# Nanobody variants against an acyl carrier protein

The target is the acyl carrier protein of a candidate division NC10 bacterium.

Target sequence: MQAMKEQYSPMADGGTSYETILKDIFARLEPHAKSGRELSESTDLNRDLNLDSLAVMELMFELEDRFNISVPMNLLPEVSTIGDLAKLVQRIEARRR

Starting nanobody, numbered sequentially like the target: QVQLVESGGGLVQPGGSLRLSCAASGFTFSRRVMSWVRQAPGEGFEWVSSIYGRGRIRDGDSAKGRFTTSRDDAKNTLYLQMSNLQPEDTGVYYCATTTLQWGKPPETSWGQGTQVTVSS

Folding the sequences together gives this model.
Amino acid sequence: MQAMKEQYSPMADGGTSYETILKDIFARLEPHAKSGRELSESTDLNRDLNLDSLAVMELMFELEDRFNISVPMNLLPEVSTIGDLAKLVQRIEARRR
Amino acid sequence: QVQLVESGGGLVQPGGSLRLSCAASGFTFSRRVMSWVRQAPGEGFEWVSSIYGRGRIRDGDSAKGRFTTSRDDAKNTLYLQMSNLQPEDTGVYYCATTTLQWGKPPETSWGQGTQVTVSS
């Protein structure tokens, strides 16, 4: 097993694990993936997926609904990769209560 | 070229109502986040509301219970129905649209604003 999987496994966490969030994001982004390319946590949301503003907005809404969170738009500069997005979602979910 | 033109402002007595409109052009209206923002004399900007795709609305504290935001994608028009207006609602009301892109700050385009004055 890769050490990376073990690092992201939930322990006594009351929220959603990084891996679960990551898998959810992969599923939502699959329609935007270029043919024959696998998504990874290092996949760049702009450069590798070519998402327009509507696609960004729709993904944000889907994640907000799925994880019952509200994502401030001023945090978009923090997010470049799928992994960055998963970490942001996890962070916001952990703090919303 | 993005163009946003607000209208419907005016002078109204306390407790009154106004409906603001924002005519939009130069972009695909249905694919953009649209917002109302206001500025009272001598104050900073205050976010009033945003309406996203599929009709999702987020209201600021000032809008809750008194203001209703809507959009008509067929007419490329954003609306703000204001009720029970008070003197503190006086200000210039701006229509705005925001382009979202991961890894970059949101980019916002503004209209010229429409004056709302609540005074007896």
């Amino acid at each position: 097993m890769q050490a990376m999987k073990e690092q992201y496994s939930p322990m006594a966490d009351g929220g959603t694990s990084y891996e679960t969030i990551l898998k959810d994001i992969f599923a939502r982004l699959e329609p935007h993936a270029k043919s024959g390319r696998e998504l990874s946590e290092s996949t760049d949301l702009n450069r590798d997926l070519n998402l327009d503003s509507l696609a960004v907005m729709e993904l944000m809404f889907e994640l907000e609904d799925r994880f019952n969170i509200s994502v401030p738009m001023n945090l978009l500069p923090e997010v470049s990769t799928i992994g960055d997005l998963a970490k942001l979602v996890q962070r916001i979910e952990a703090r919303r209560r | 070229q993005v163009q946003l033109v607000e209208s419907g402002g005016g002078l109204v007595q306390p407790g009154g109502s106004l409906r603001l409109s924002c005519a939009a052009s130069g972009f695909t209206f249905s694919r953009r986040v649209m917002s109302w923002v206001r500025q009272a004399p001598g104050e900073g900007f205050e976010w009033v509301s945003s309406i996203y795709g599929r009709g999702r609305i987020r209201d600021g504290d000032s809008a809750k219970g008194r203001f209703t935001t809507s959009r008509d994608d067929a007419k490329n028009t954003l609306y703000l129905q204001m009720s029970n207006l008070q003197p503190e609602d006086t200000g210039v009301y701006y229509c705005a649209t925001t382009t979202l892109q991961w890894g970059k700050p949101p980019e916002t385009s503004w209209g010229q604003g429409t004056q709302v004055t609540v005074s007896s």

All structures and changes in binding described here came from computational prediction, not from laboratory measurement.

## The polar contacts and the CDR3 loop

The first variant was Arg31→Lys + Gly53→Asp + Pro106→Val. Binder Arg31 formed a salt bridge with target Asp52 and lay against Leu54, Gly53 grazed target Met57 and Phe61, and Pro106 rested on target Met73. The variant was predicted to bind much more weakly than the starting design, which remained the incumbent. It had no reliable pose, though an aspartate near target Glu58 may have been repelled.

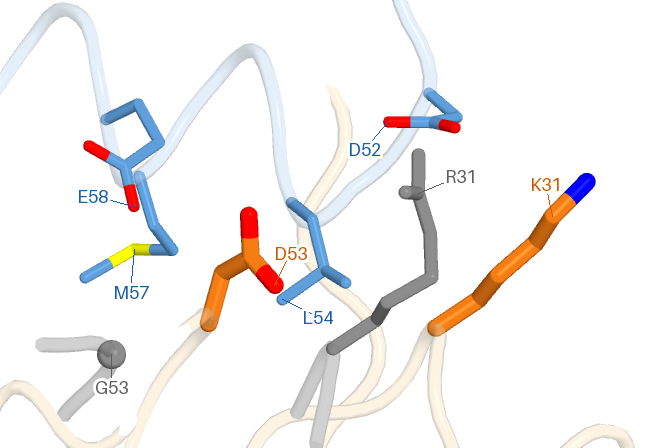
Arg31→Lys and Gly53→Asp near target Asp52, Leu54, Met57 and Glu58, with old side chains gray, new ones orange and target residues blue. Dashes in these pictures mark polar contacts in a single prediction; the description keeps to bonds found in a majority of the models.

Thr98→Ser + Gly103→Met changed CDR3, where Thr98 brushed target Ser53 and Met73, and Gly103 made backbone hydrogen bonds to the backbone of target Leu76 and Val79. Predicted affinity was far lower. No dependable pose emerged, but a side chain at 103 may have disturbed that close backbone pairing.

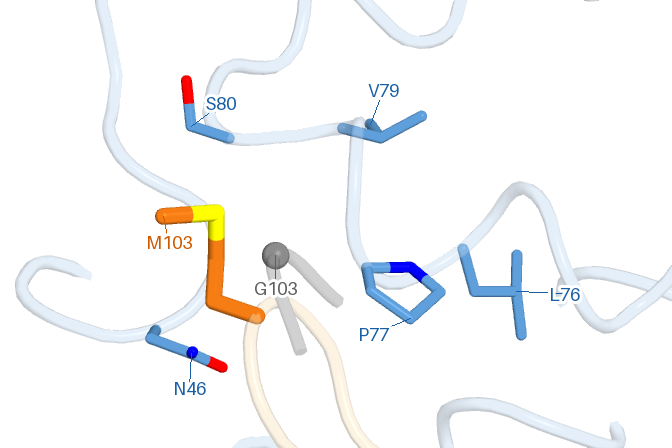
Gly103→Met beside target Asn46, Leu76, Val79 and Ser80.

Arg31→Ile + Arg58→Tyr + Gly103→Asp altered the same pairing residue and replaced the arginines bridging to target Asp52 and Glu64; Arg58 also hydrogen-bonded to target Ser70. This was a much poorer predicted binder. Its placement was uncertain, and losing positive charge opposite acidic residues was one plausible cause.

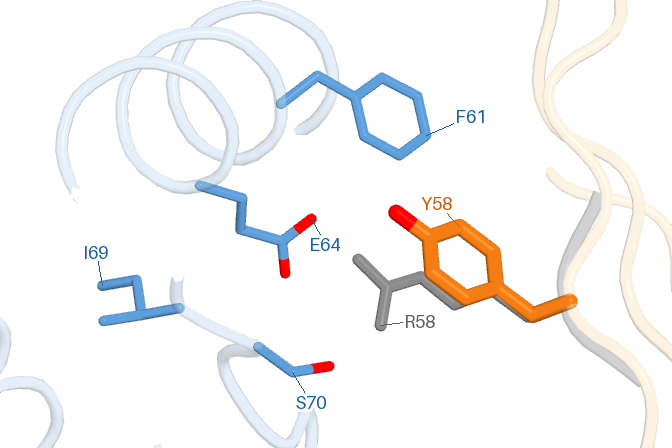
Arg58→Tyr, overlaid on the earlier pose, near target Phe61, Glu64 and Ser70.

Gly53→Ile + Leu100→Tyr + Trp102→Leu came next. Gly53 made little contact, while Leu100 lay on target Val56, Met57, Met73 and Leu76, its backbone bonded to Ser53. Trp102 occupied a pocket of target Leu45, Val56, Leu59, Met60, Leu76, Val79 and Leu85, with a backbone hydrogen bond to Asn46. The variant was predicted to bind far more weakly and could not be placed reliably. Leucine may have underfilled the pocket.

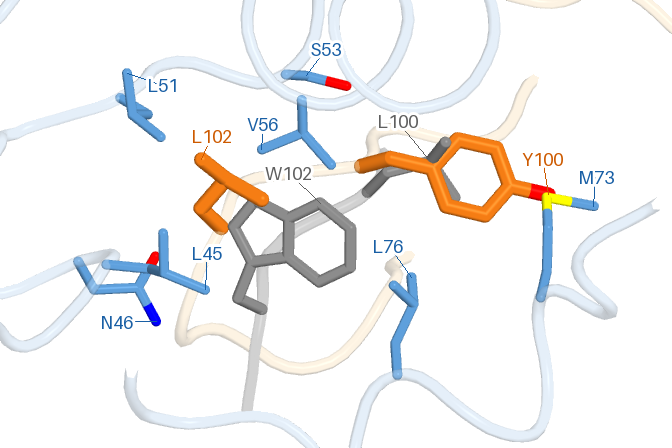
Trp102→Leu and Leu100→Tyr, overlaid on the earlier pose, among target Leu45, Val56, Met73 and Leu76.

Gly103→Tyr + Lys104→Leu replaced the backbone-pairing glycine and a lysine that skimmed target Leu76 and Pro77. Predicted affinity was essentially unchanged, and the incumbent stayed. The pose shifted: Tyr103 hydrogen-bonded to target Asp44 and packed against Asn46 and Ser80, while Leu104 found no lasting partner. The backbone pairing disappeared, as did the bond from Trp102 to target Asn46. New contacts, including a bridge from binder Arg56 to target Glu62, apparently offset the losses.

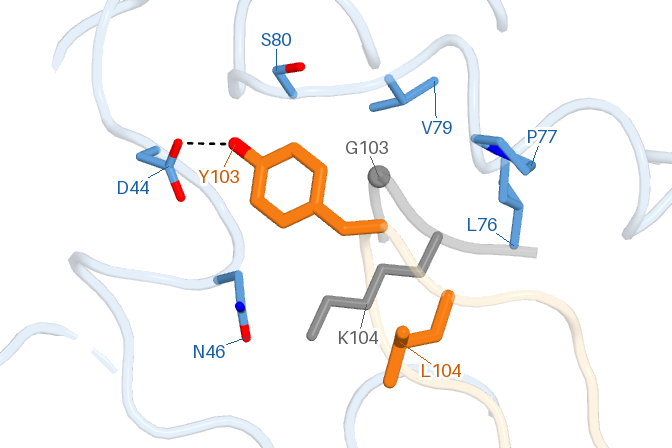
Gly103→Tyr and Lys104→Leu near target Asp44, Asn46, Pro77 and Ser80.

## CDR2 and the edges of the site

Arg31→Lys + Arg54→Ser + Pro105→Ile changed the partners of target Asp52, Glu58 and Pro77, respectively. Predicted affinity fell steeply, with no trustworthy pose. Serine could not replace the salt bridge to Glu58, and lysine may have mimicked arginine imperfectly.

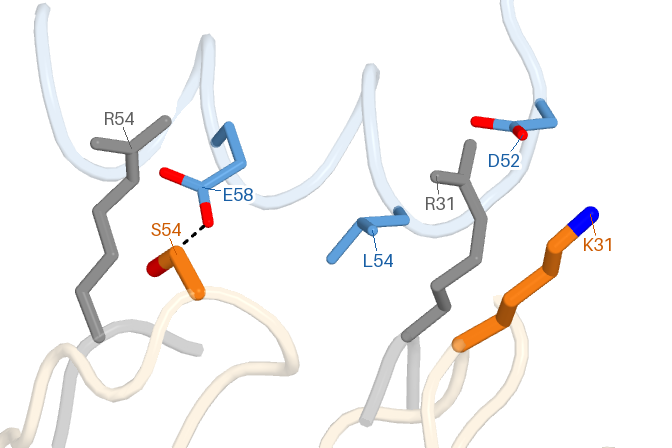
Arg31→Lys and Arg54→Ser beside target Asp52, Leu54 and Glu58.

Tyr52→Lys + Arg54→Lys + Arg58→Ser removed a ring lying on target Met57 and Phe61, and the arginines paired with target Glu58 and Glu64. The result was a poorer predicted binder. Its pose was unresolved, but lysine was probably ill suited to that nonpolar patch.

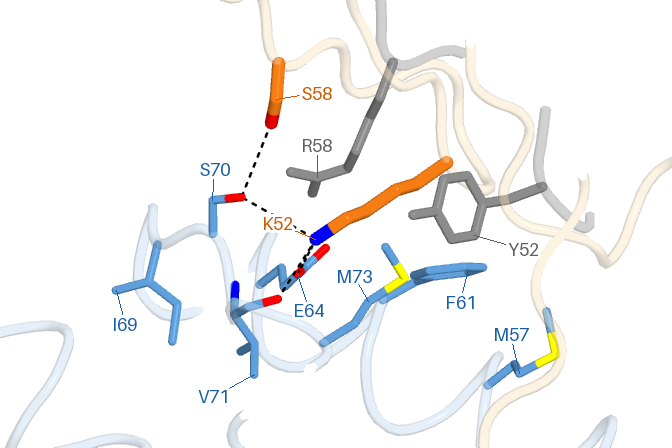
Tyr52→Lys and Arg58→Ser near target Met57, Phe61, Glu64 and Ser70.

In Gly53→Met + Gln101→Leu, the glycine had only grazed the target, and the glutamine had leaned on target Asn46. The pair was predicted to bind more weakly. No firm pose was found, though leucine would lack glutamine's ability to hydrogen-bond with an asparagine side chain.

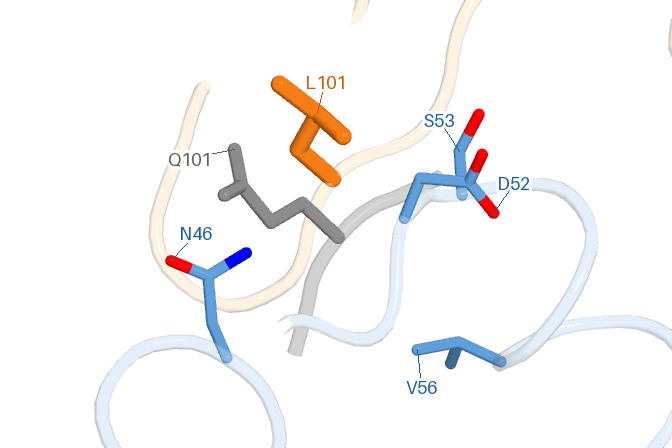
Gln101→Leu near target Asn46, Asp52, Ser53 and Val56.

Gly53→Thr + Arg58→Gln + Gln101→Leu revisited those positions and neutralized the partner of target Glu64. Predicted affinity was lower, again without a settled pose. Glycine may have mattered for the shape of CDR2, although it was never changed alone.

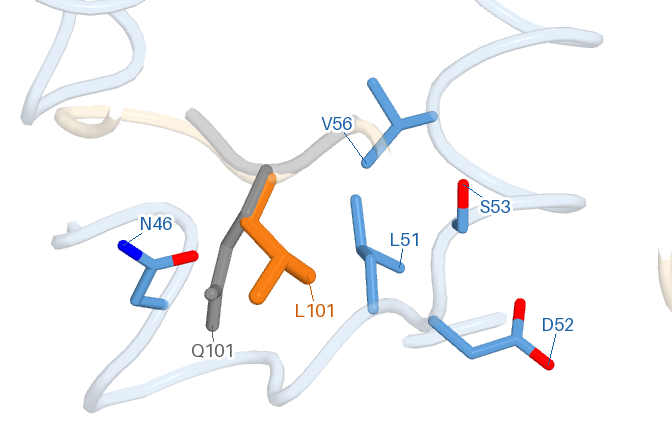
Gln101→Leu beside target Asn46, Leu51, Asp52 and Ser53.

Arg58→Ser + Thr98→Asn shortened the side chain reaching target Glu64 and Ser70, and replaced a threonine at the fringe of the contact. This variant was predicted to bind much more weakly. It lacked a credible pose, and the missing charge at 58 was again a suspect.

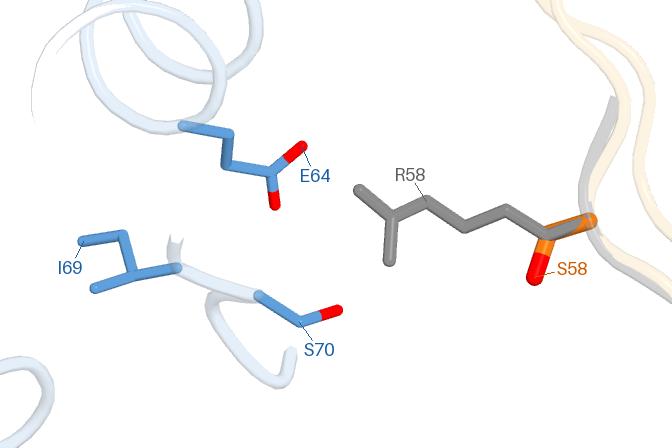
Arg58→Ser, overlaid on the earlier pose, near target Glu64, Ile69 and Ser70.

## The hydrophobic pocket

Leu100→Phe + Trp102→Leu put a ring where leucine had covered target Val56 and Met57, and took the ring out of the pocket. It was a poorer predicted binder, with an uncertain pose. Position 100 may have been too cramped for a ring, or leucine too small at 102.

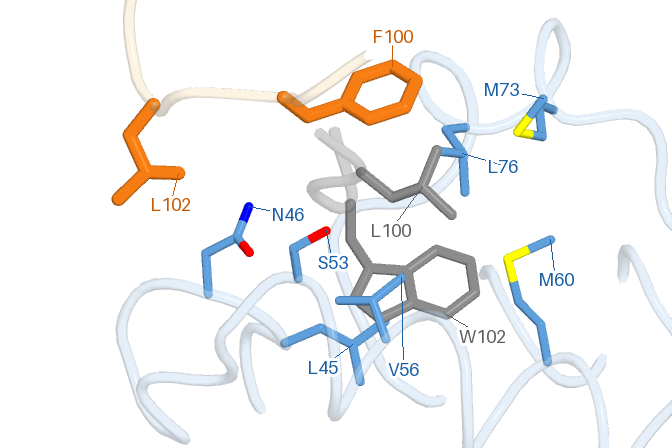
Trp102→Leu and Leu100→Phe, overlaid on the earlier pose, among target Leu45, Val56, Met60 and Leu76.

Outside the pocket, Arg31→Ile + Tyr52→Leu + Arg58→Asp replaced the salt-bridge partners of target Asp52 and Glu64 and the ring on target Met57 and Phe61. Predicted affinity dropped. No pose was convincing, but aspartate facing Glu64 could have turned attraction into repulsion.

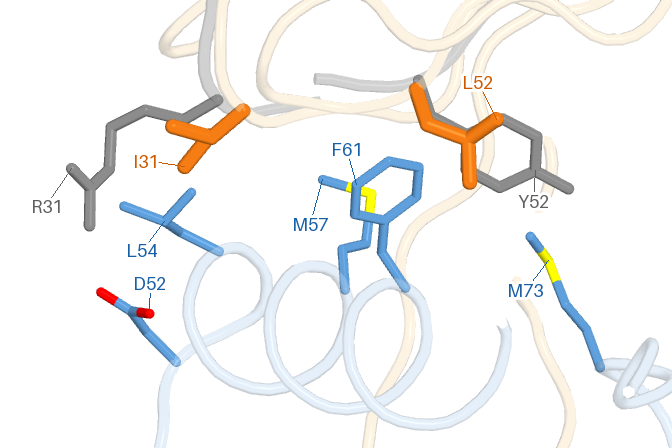
Tyr52→Leu and Arg31→Ile near target Asp52, Leu54, Met57 and Phe61.

Leu100→Ile + Trp102→Phe + Pro105→Glu changed the leucine over target Met57, the tryptophan in the pocket and the proline on target Pro77. The variant was predicted to bind more tightly and became the incumbent. Phe102 kept the pocket contacts and added target Leu51, while losing the backbone bond to Asn46. Ile100 held target Ser53 and Met57 with a smaller footprint, and Glu105 still lay on Pro77. The smaller ring may have seated better among the aliphatic side chains, but its share of the gain was not isolated.

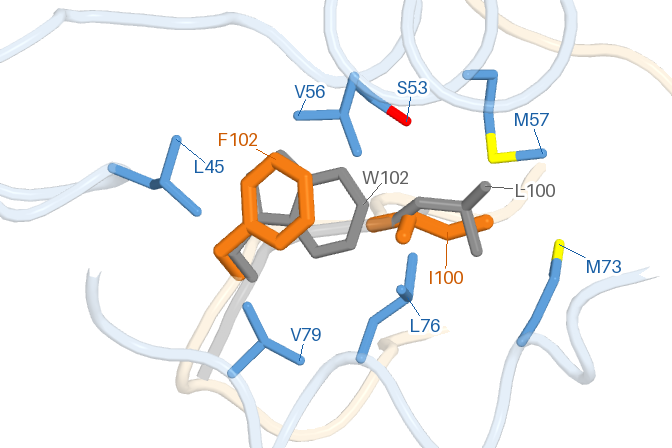
Trp102→Phe and Leu100→Ile among target Leu45, Ser53, Val56, Met57 and Val79.

Thr99→Ile + Phe102→Ser altered a residue barely reaching target Ser53 and the ring now in the pocket. Predicted affinity was far lower than the incumbent's. No reliable pose remained, most plausibly because small, polar serine left the hydrophobic pocket empty.

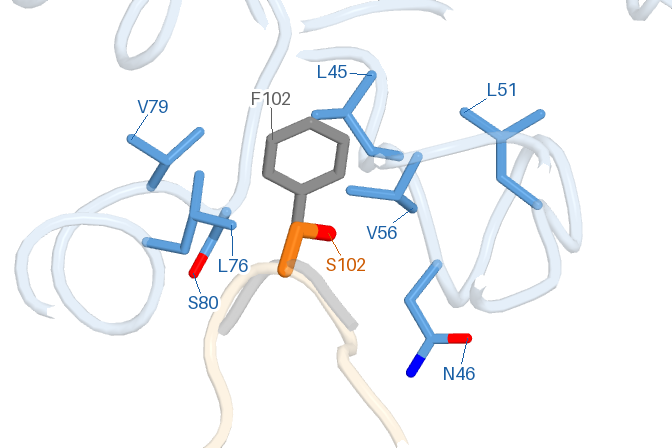
Phe102→Ser among target Leu45, Leu51, Val56, Leu76 and Val79.

## The surface around target Leu54 and Met57

Arg32→Asn + Val33→Ile + Lys104→Met followed. Arg32 had no steady partner, Val33 sat on target Leu54 and Met57, and Lys104 skimmed target Asn46 and Pro77. This was a better predicted binder, and all three mutations were carried forward. Ile33 packed against target Ser53 and Met57, Asn32 brushed Leu54, and Met104 stayed peripheral. Binder Arg56 also gained a salt bridge to target Glu58. The larger isoleucine may have improved the fit.

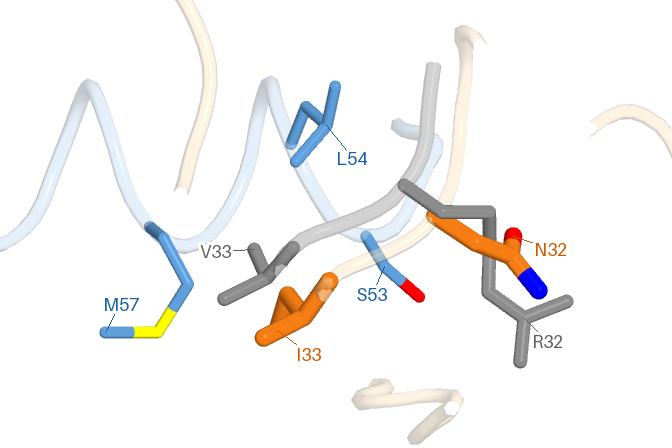
Val33→Ile and Arg32→Asn beside target Ser53, Leu54 and Met57.

Ile33→Val + Arg58→Tyr + Thr99→Ile undid that enlargement, replaced an arginine lying on target Phe61 and bridging to Glu64, and changed the threonine near target Ser53. It was predicted to bind much more weakly. All three new residues touched the target only lightly, and binder Arg56 switched from target Glu58 to Glu64. Looser packing and the lost charge probably both contributed.

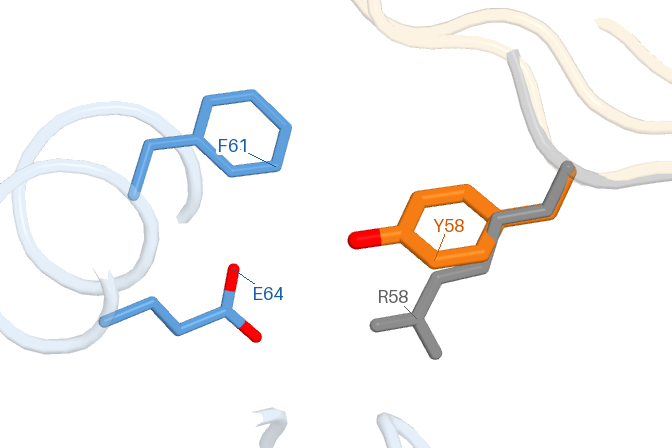
Arg58→Tyr near target Phe61 and Glu64, with the old binder overlaid on the new pose.

Tyr52→Trp + Arg58→Tyr enlarged the ring on target Met57 and Phe61 and again replaced the partner of target Glu64. Predicted affinity was much lower. Trp52 packed only on Met57, Tyr58 scarcely reached Glu64, and binder Ile33 lost target Ser53. Neutral tyrosine was likely a poor substitute opposite glutamate.

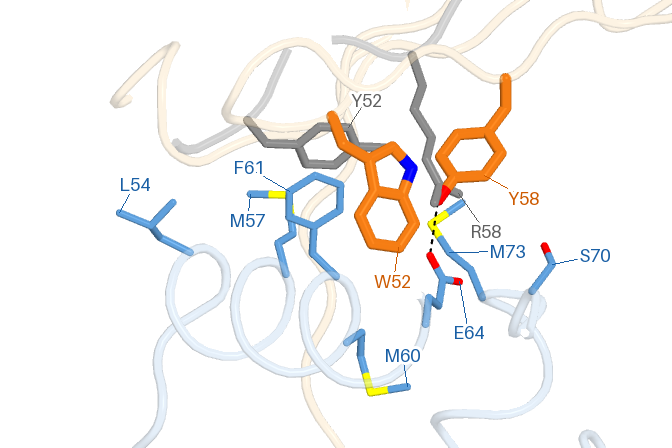
Tyr52→Trp and Arg58→Tyr near target Met57, Phe61 and Glu64.

Asn32→Ala + Tyr52→Trp paired the same ring enlargement over target Met57 and Phe61 with trimming a residue that brushed target Leu54. The variant was predicted to bind more tightly and took over as incumbent. Trp52 covered target Leu54 and Met57, and binder Arg31 gained packing on Leu54. Ala32 made no steady contact, and binder Arg56 lost its bridge to target Glu58. Better burial of Leu54 may have explained the gain. Tryptophan was evidently acceptable here, pointing to Arg58→Tyr as the previous variant's likely problem.

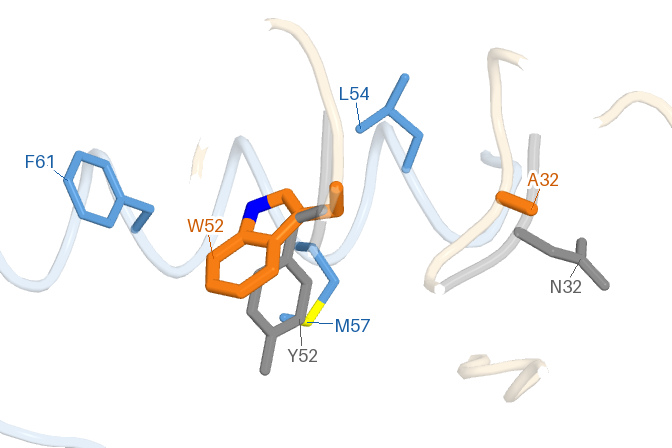
Tyr52→Trp and Asn32→Ala beside target Leu54, Met57 and Phe61.

Arg31→Tyr + Thr99→Phe placed rings at the arginine contacting target Asp52 and Leu54 and at the threonine grazing target Ser53. It proved a far poorer predicted binder. Tyr31 packed on Asp52 and Leu54 and bonded through its backbone to Ser53, which Phe99 also touched, displacing binder Ile33 as a packing partner. Binder Arg54 gained a bridge to target Glu58, yet the added contacts apparently could not repay the lost Asp52 salt bridge or possible crowding.

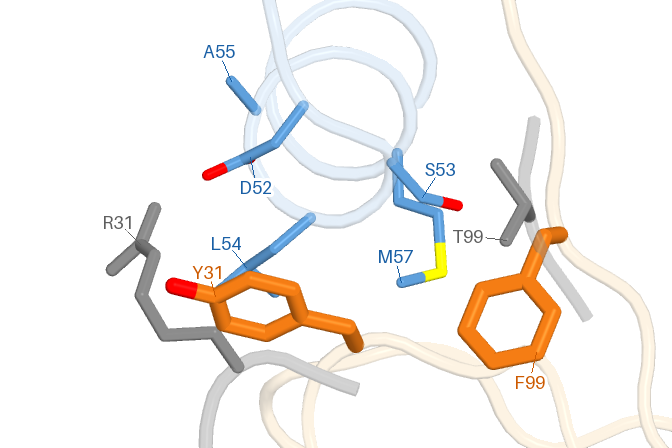
Arg31→Tyr and Thr99→Phe near target Asp52, Ser53 and Leu54.

## The whole interface

The best design carried Arg32→Ala + Val33→Ile + Tyr52→Trp + Leu100→Ile + Trp102→Phe + Lys104→Met + Pro105→Glu. It was predicted to bind far more tightly than the starting nanobody, with a confidently modelled interface.

Final sequence: QVQLVESGGGLVQPGGSLRLSCAASGFTFSRAIMSWVRQAPGEGFEWVSSIWGRGRIRDGDSAKGRFTTSRDDAKNTLYLQMSNLQPEDTGVYYCATTTIQFGMEPETSWGQGTQVTVSS

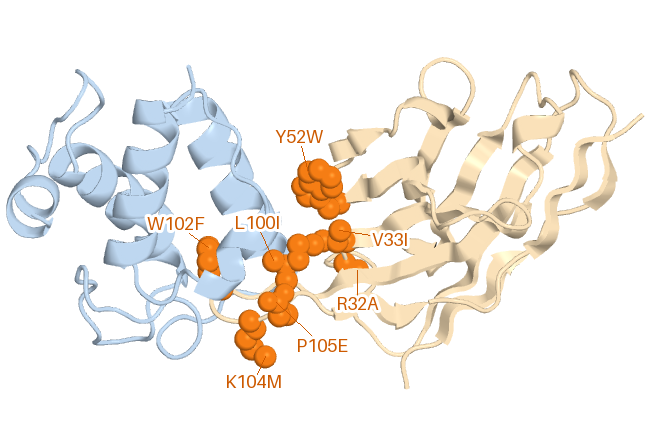
The final complex, with the target pale blue, the binder pale orange and side chains that differ from the start as orange spheres.

The predictions favored an aromatic anchor at binder position 102, with phenylalanine filling the pocket of target Leu45, Leu51, Val56, Leu59, Met60, Leu76, Val79 and Leu85. Beside it, Gly103 paired with the backbone of target Leu76 and Val79, Gln101 hydrogen-bonded to target Asn46, and Glu105 rested on target Pro77. Around target Ser53, Leu54 and Met57, they favored isoleucine at binder positions 33 and 100 and tryptophan at 52.

At the edges, they favored arginines: Arg31 bridging to target Asp52 and Arg56 lying on target Phe61. Every variant replacing Arg31 or Arg58 had lower predicted affinity, although Arg58 was not among the final design's main contacts.

The predictions argued against leucine or serine at 102, rings at 100, side chains at 53, and replacing Gln101, Thr98 or Thr99. Because mutations always came in groups, these preferences describe combinations more securely than single residues.